The target is a bacterial four helix bundle protein.

Target sequence: MEKNKINNEPSRSRADELEERLIDFAVRIIKLSSCLPKTPAGKHTAGQILRSGTSPAPNYGEARGAESHADFVHKVRIVLKELNETSIWLRVIERSRILKPELLTEIIQENNELCRIFTASLATARKGKQ

Starting binder sequence: WKPMAEAIIDFMMSLSSEQTDEDYALLDAYQAAEKAGDTGAMKRAKGQLREMAKDHPEVFKFMFGKDADSDQ

Backbone model:
Amino acid sequence: MEKNKINNEPSRSRADELEERLIDFAVRIIKLSSCLPKTPAGKHTAGQILRSGTSPAPNYGEARGAESHADFVHKVRIVLKELNETSIWLRVIERSRILKPELLTEIIQENNELCRIFTASLATARKGKQ
Amino acid sequence: WKPMAEAIIDFMMSLSSEQTDEDYALLDAYQAAEKAGDTGAMKRAKGQLREMAKDHPEVFKFMFGKDADSDQ
Repeated sequence: MEKNKINNEPSRSRADELEERLIDFAVRIIKLSSCLPKTPAGKHTAGQILRSGTSPAPNYGEARGAESHADFVHKVRIVLKELNETSIWLRVIERSRILKPELLTEIIQENNELCRIFTASLATARKGKQ
Repeated sequence: WKPMAEAIIDFMMSLSSEQTDEDYALLDAYQAAEKAGDTGAMKRAKGQLREMAKDHPEVFKFMFGKDADSDQ
């Protein structure tokens, strides 16, 4: 049987693993945003980080389905842009003490690692453009 | 294009589990050396990239094209 066209419960690929990481990241952002106080600063920050932090996962999904080099580069750039913005909002939350720093350490670290992955992916795709 | 997208992601993910921030920056180092005309630094960065991408030769060939074989 010639396999690999129809998923047959294969072991998770690294691209699938990254998708799961971005989904988990989005979920953690949703939970974090719900913990922000109902002050004007908390509401503003919650709205901003909710938008930026939940956008990487669907844009990555679109990048995986890219039909061209340009489409892949475009979608990966969007993922990276949203992750960078989310990183800034997390630092704003941390430095303003709106939440306890202990709540932010792991998500900031994951955000940074995700940024590294997508920065390198974008650079690789651009190096080989044809 | 989807197979190349998956290969690039797979290569980058292999780096995240085993490598340092400097490894992620090797392509940047190559490009900076190229801009500066520093052929020694280019060769070093390219060699390190080839070793790191040894399990993803199609990604290395995508990045360098005909130059992928040009250690000669």

Every structure and every effect on binding here is a computer prediction, not a measurement.

## Mutant 1: Pro3 and Tyr24

The binder's Pro3 has no steady contact with the target, while its Tyr24 rests against target Arg116, Ile117 and Ala120. What happens on changing Pro3 to Glu and Tyr24 to Lys?

Result: The mutant ranks worse than the starting design, which remains the incumbent. The model cannot place it confidently, perhaps because lysine covers the nonpolar Ile117 and Ala120 poorly, though Glu3 may contribute.

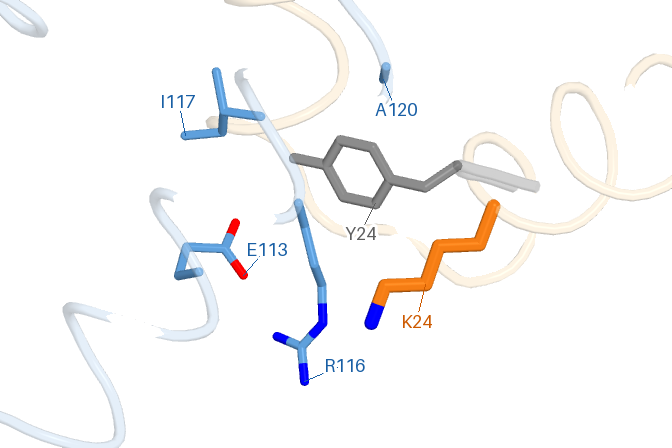
Tyr24 to Lys, overlaid on the earlier pose, with the old side chain gray, the new one orange, and target Glu113, Arg116, Ile117 and Ala120 blue. Each close-up shows one of several predicted models, with close polar atoms joined by dashes; the text follows the consensus of the predictions, so the two can differ.

## Mutant 2: Trp1

The binder's first residue lies against target Ala66, Glu67, Ser68, His69 and Phe72. How does Trp1 to His fare?

Result: By the model, this mutant is less likely to bind. No reliable pose emerges, so there are no new contacts to explain why.

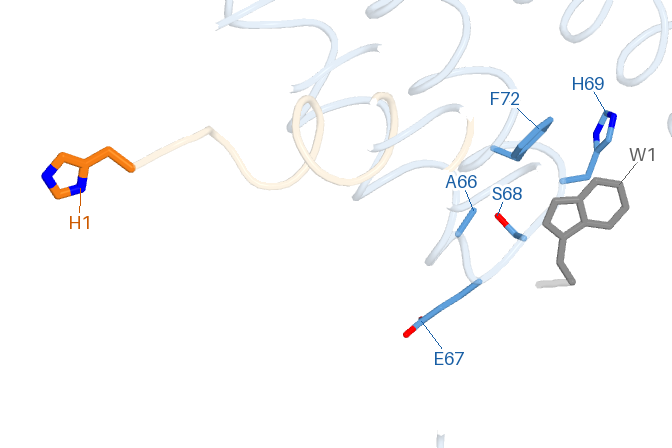
Trp1 to His, overlaid on the earlier pose beside target Ala66 through His69 and Phe72.

## Mutant 3: Trp1 and Lys2

Trp1 covers that patch around target His69, and its neighbor Lys2 grazes target Arg64 and Ala66. What about Trp1 to Asp with Lys2 to Ile?

Result: The pair is predicted to be harmful, and the binder's placement becomes uncertain. Aspartate might sit poorly near the target's acidic Glu67, but either mutation could be responsible.

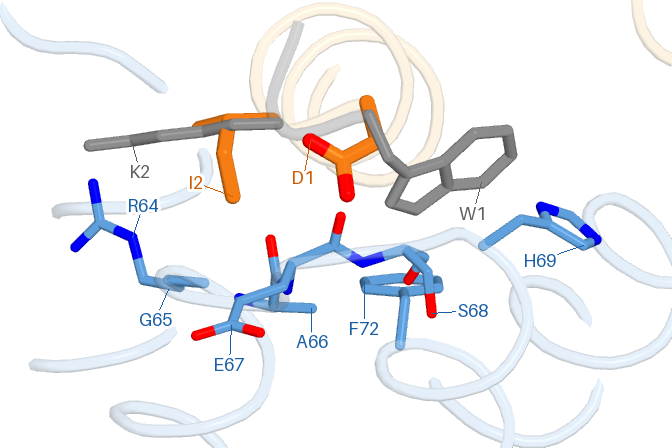
Trp1 to Asp and Lys2 to Ile, with target Arg64 through His69 and Phe72.

## Mutant 4: Met63

In the binder's fourth helix, Met63 packs against target Thr124 and Lys127, and its backbone hydrogen bonds to that lysine. What does Met63 to Asn do?

Result: It ranks worse, with no dependable pose. The shorter, polar asparagine probably cannot replace methionine's packing.

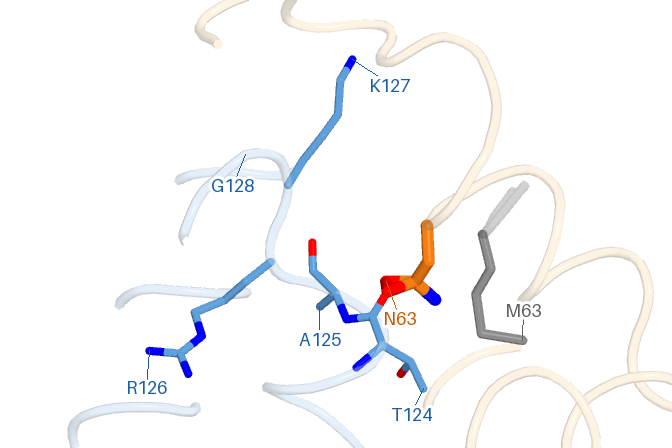
Met63 to Asn, with target Thr124 through Gly128.

## Mutant 5: Tyr24

Tyr24, in the binder's second helix, covers target Arg116, Ile117 and Ala120. How does Tyr24 to Arg compare?

Result: The mutation is predicted to be harmful, and the model settles on no clear pose. Like lysine, arginine would bring positive charge toward target Arg116 while removing a ring from a nonpolar patch.

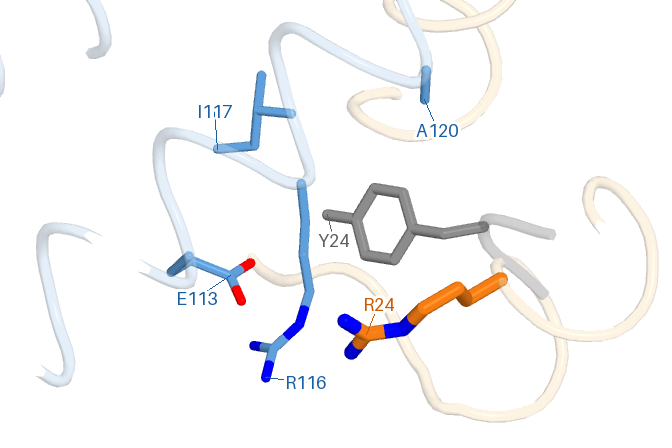
Tyr24 to Arg, overlaid on the earlier pose near target Arg116, Ile117 and Ala120.

## Mutant 6: Ala5 and Met12

In the binder's first helix, Ala5 touches target Phe72, and Met12 meets target Ala120 and Ser121. What comes of Ala5 to Gly with Met12 to Ile?

Result: This mutant ranks far better and becomes the incumbent. Ile12 keeps both contacts and adds target Ile117, while Gly5 only brushes Phe72. The binder's Ile9 now reaches target Leu18, and its Asp10 hydrogen bonds to the backbone of target Ala15. A branched side chain and a smaller one may together seat the helix more snugly.

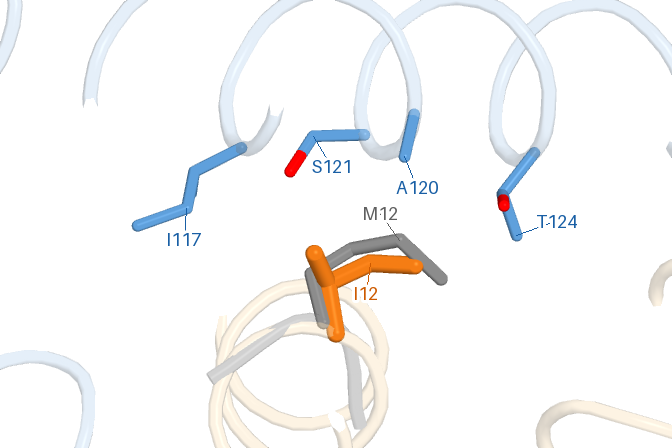
Met12 to Ile, with target Ile117, Ala120, Ser121 and Thr124.

## Mutant 7: Tyr24 and Gln31

The binder's Tyr24 now contacts target Arg116 and Ala120, and its Gln31 skims target Lys127 and Gln130. What if we change Tyr24 to Phe and Gln31 to Phe?

Result: The pair is predicted to be helpful, and both are kept. Phe24 adds target Ile117, Phe31 lies against target Ala123 and Lys127, and binder Glu34 gains a salt bridge to that lysine. Binder Leu27 loses Ala123 and Lys127, and binder Ile8 loses target Ser121. The rings' nonpolar packing plausibly outweighs these losses, though neither ring can be credited alone.

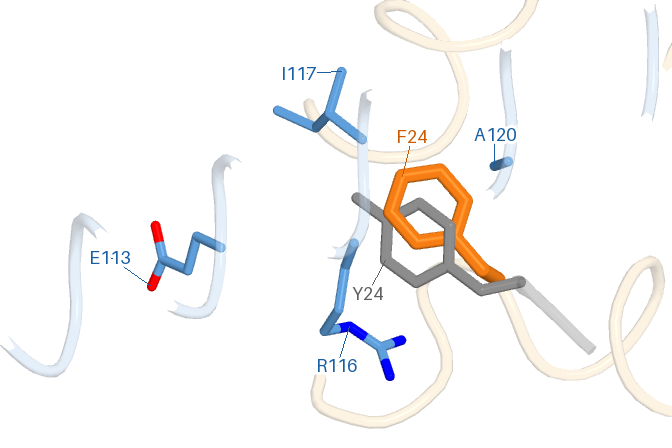
Tyr24 to Phe, with target Glu113, Arg116, Ile117 and Ala120.

## Mutant 8: Leu27 and Glu34

Binder Leu27 lightly touches target Ala120 and Thr124, while Glu34 pairs with target Lys127. What is the effect of Leu27 to Lys and Glu34 to Asp?

Result: The mutant is far less likely to bind, by the model, and cannot be placed reliably. Lysine may bury a charge, and the shorter aspartate may fall short of Lys127.

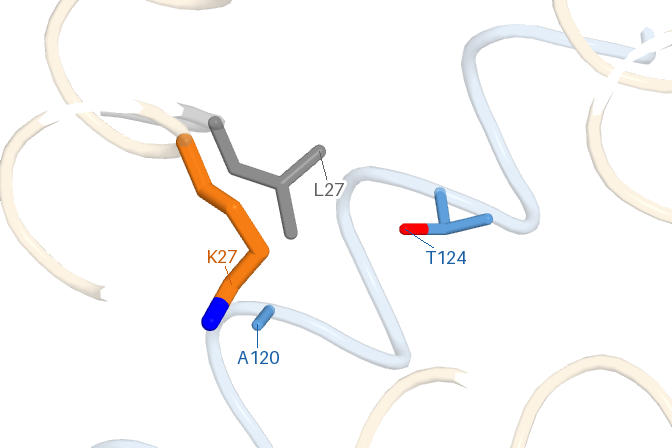
Leu27 to Lys, with target Ala120 and Thr124.

## Mutant 9: Phe62 and Phe64

In the binder's fourth helix, Phe62 rests on target Ala125 and Gly128, and Phe64 on target Lys127. How do Phe62 to Asn and Phe64 to Glu fare?

Result: They rank far worse, leaving no convincing pose. Glutamate could in principle pair with Lys127, but losing two rings probably costs more, in interface packing or in the binder's own fold.

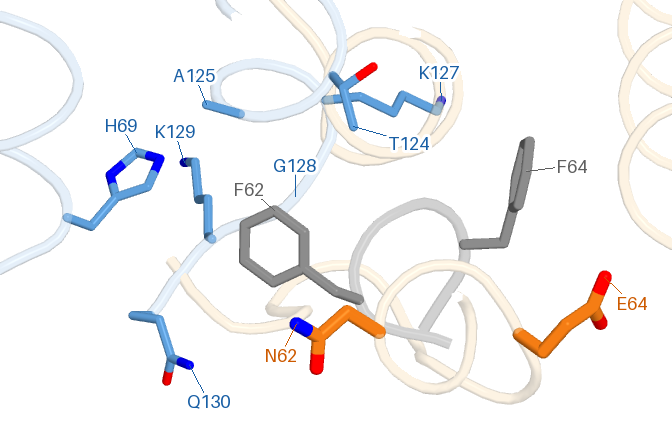
Phe62 to Asn and Phe64 to Glu, overlaid on the earlier pose near target His69, Ala125, Lys127 and Gly128.

## Mutant 10: Thr20

Thr20, early in the binder's second helix, makes no lasting contact with the target. What does Thr20 to Pro do?

Result: By the model, the mutant is more likely to bind, and it takes over as incumbent. Pro20 only grazes target Arg116, but binder Ile8 regains target Ser121 and Leu27 settles on target Ala120, while binder Ser14 eases off target Arg14. Proline often suits the start of a helix, so the benefit may come from a steadier backbone.

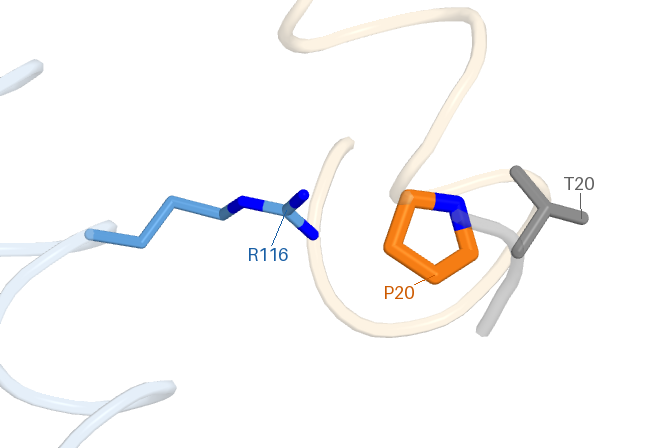
Thr20 to Pro, with target Arg116.

## Mutant 11: Glu6 and Phe24

Binder Glu6 forms a salt bridge with target Arg64, and Phe24 covers target Arg116, Ile117 and Ala120. What follows from Glu6 to Asp and Phe24 to Lys?

Result: The pair is predicted to be very harmful. Asp6 keeps the bridge and touches target Ala15, but Lys24 holds only Arg116. Binder Asp21 loses its salt bridge to that arginine, and binder Ser16 leaves Ile117. Lys24 is the likelier culprit, given the earlier positive charges at this position.

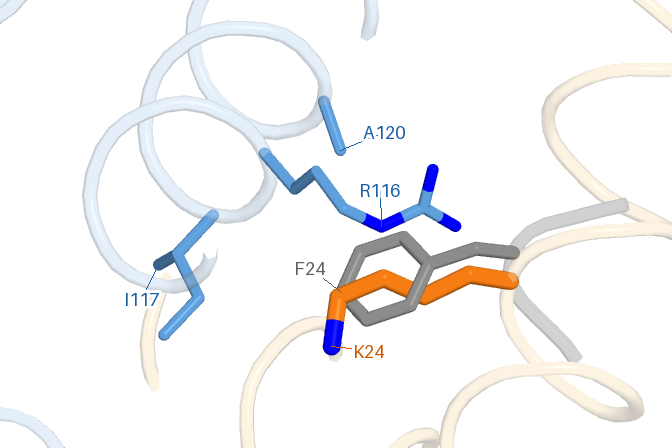
Phe24 to Lys, with target Arg116, Ile117 and Ala120.

## Mutant 12: Ile12 and Phe31

The binder's Ile12 sits against target Ile117, Ala120 and Ser121, and its Phe31 against target Ala123 and Lys127. What about Ile12 to Met with Phe31 to His?

Result: This combination ranks worse. Met12 trades Ile117 for target Thr124, His31 leaves Lys127 and hydrogen bonds to Thr124, and binder Met13 also loses Ile117. Binder residues 1 and 2 gain backbone hydrogen bonds to the target, but these apparently do not make up for the altered packing.

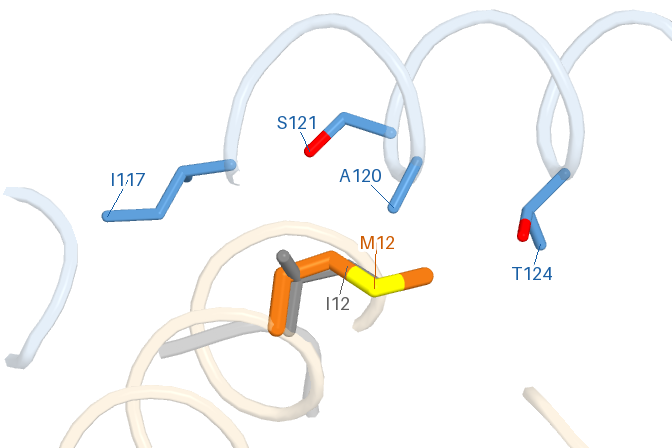
Ile12 to Met, with target Ile117, Ala120, Ser121 and Thr124.

## Mutant 13: Ser16 and Glu34

Binder Ser16 touches target Ile117, and Glu34 bridges to target Lys127. How do Ser16 to Arg and Glu34 to Asp compare?

Result: The model finds this mutant far less likely to bind. Arg16 keeps Ile117 and pairs with target Glu113, but comes close to the target's positive Arg21. Asp34 loses the salt bridge. Repulsion, the shorter acid or both could explain the drop.

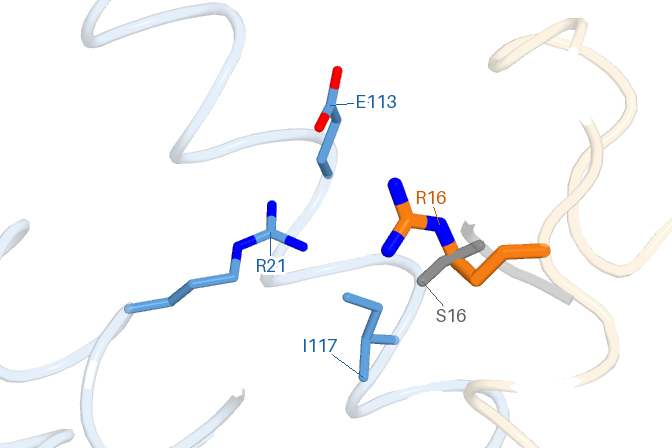
Ser16 to Arg, with target Arg21, Glu113 and Ile117.

## Mutant 14: Trp1 and Leu26

Binder Trp1 still lies on target Ala66 through His69 and Phe72, while Leu26, in the second helix, has no steady target contact. What happens with Trp1 to Gln and Leu26 to Ile?

Result: The mutant ranks better, and both mutations are carried forward. Neither new residue steadily touches the target. Binder Phe62 picks up target His69, while Glu6 loses its bridge to target Arg64 and Asp10 its hydrogen bond to the backbone of target Arg14. These contacts do not explain the gain, but the tryptophan is evidently dispensable in this design.

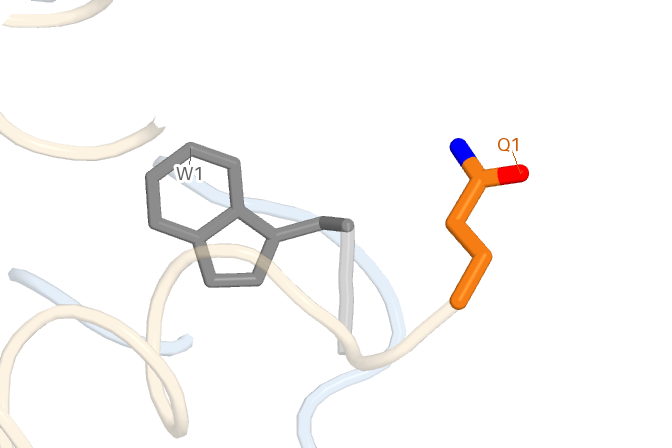
Trp1 to Gln, with the old binder overlaid on the new pose and no target residue close enough to draw.

## Mutant 15: Phe60 and Lys66

Neither Phe60, in the binder's fourth helix, nor Lys66, in the following loop, keeps contact with the target. What do Phe60 to Ala and Lys66 to Pro do?

Result: Together they are predicted to be harmful. Both positions stay out of the interface, yet binder Phe64 loses target Lys127 as Glu34 packs against it. The effect may be indirect, through weaker support for the fourth helix.

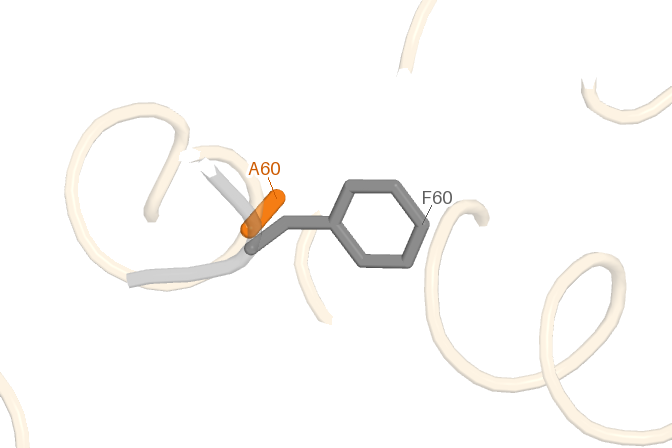
Phe60 to Ala, with no target residue near enough to show.

## Mutant 16: Ser14 and Pro20

The binder's Ser14 brushes target Arg14, and its Pro20 brushes target Arg116. What comes of Ser14 to Trp and Pro20 to Lys?

Result: The mutant ranks far worse. Trp14 packs against Arg14 and binder Glu6 and Asp10 regain polar contacts, but Lys20 has no steady partner and binder Leu27 loses target Ala120. Losing the proline may matter, though the contacts do not account for so large a drop.

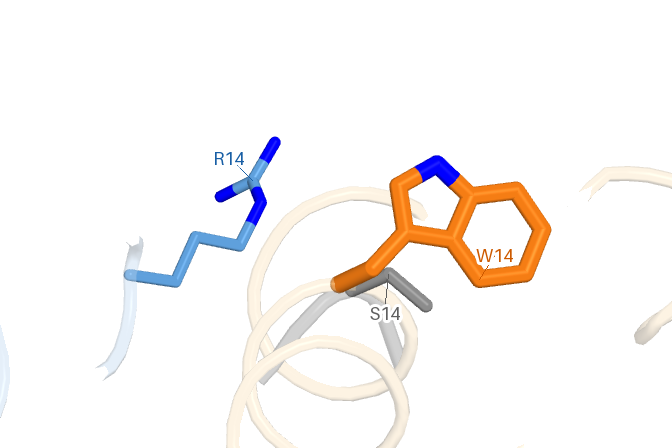
Ser14 to Trp, with target Arg14.

## Mutant 17: Ile9 and Glu34

Binder Ile9 nestles among target Ala15, Leu18, Tyr60 and Phe72, and Glu34 pairs with target Lys127. How do Ile9 to Trp and Glu34 to Phe fare?

Result: By the model, the mutant is far less likely to bind, and its placement is uncertain. Tryptophan is probably too bulky for the pocket, and phenylalanine cannot form the salt bridge.

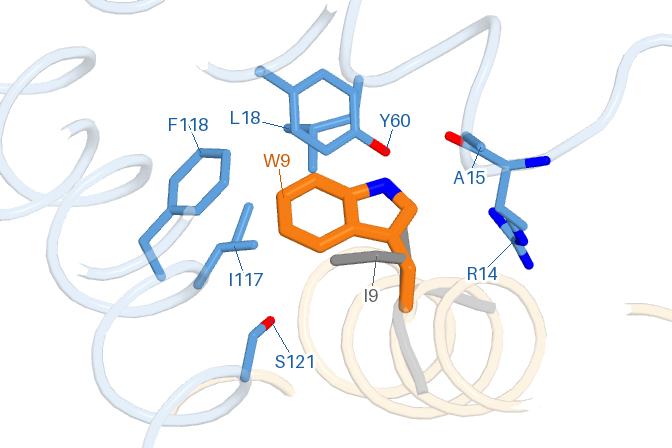
Ile9 to Trp, overlaid on the earlier pose near target Ala15, Leu18, Tyr60 and Phe118.

## What this target wants

The best design is mutant 14, which ranks far better than the start. It carries Trp1 to Gln, Ala5 to Gly, Met12 to Ile, Thr20 to Pro, Tyr24 to Phe, Leu26 to Ile and Gln31 to Phe.

Final binder sequence: QKPMGEAIIDFIMSLSSEQPDEDFAILDAYFAAEKAGDTGAMKRAKGQLREMAKDHPEVFKFMFGKDADSDQ

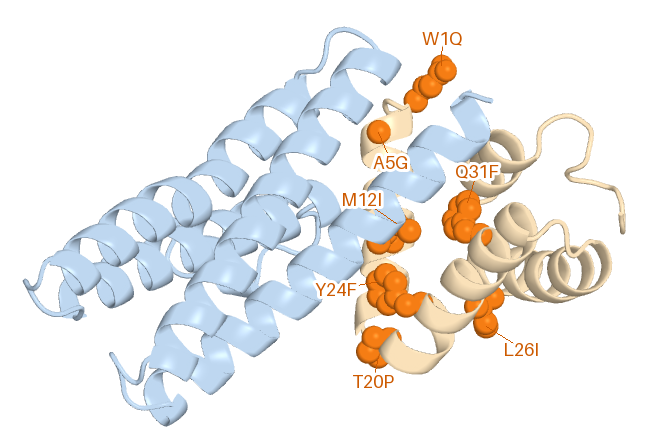
The final complex, with the target pale blue, the binder pale orange and side chains that differ from the start as orange spheres.

The predictions favor a nonpolar face along the target helix from Ile117 to Gly128. The binder's first helix supplies Ile8, Ile12 and Met13, with Ile9 fitting beside target Leu18, Tyr60 and Phe72. The second adds Phe24, Leu27 and Phe31, and the fourth adds Phe62, Met63 and Phe64. At the edges, the favored design pairs acids with the target's positive residues: Asp21 with target Arg116, and the longer Glu34 with target Lys127. Proline is favored at binder position 20, and it is the only gain traced to a single mutation.

The predictions argue against positive charge at binder position 24 and a small polar residue at 63. With less certainty, since the mutations came in pairs, they also disfavor positive charge at 16 or 27, a bulky ring at 9, polar replacements at 62 and 64, and giving up Glu34.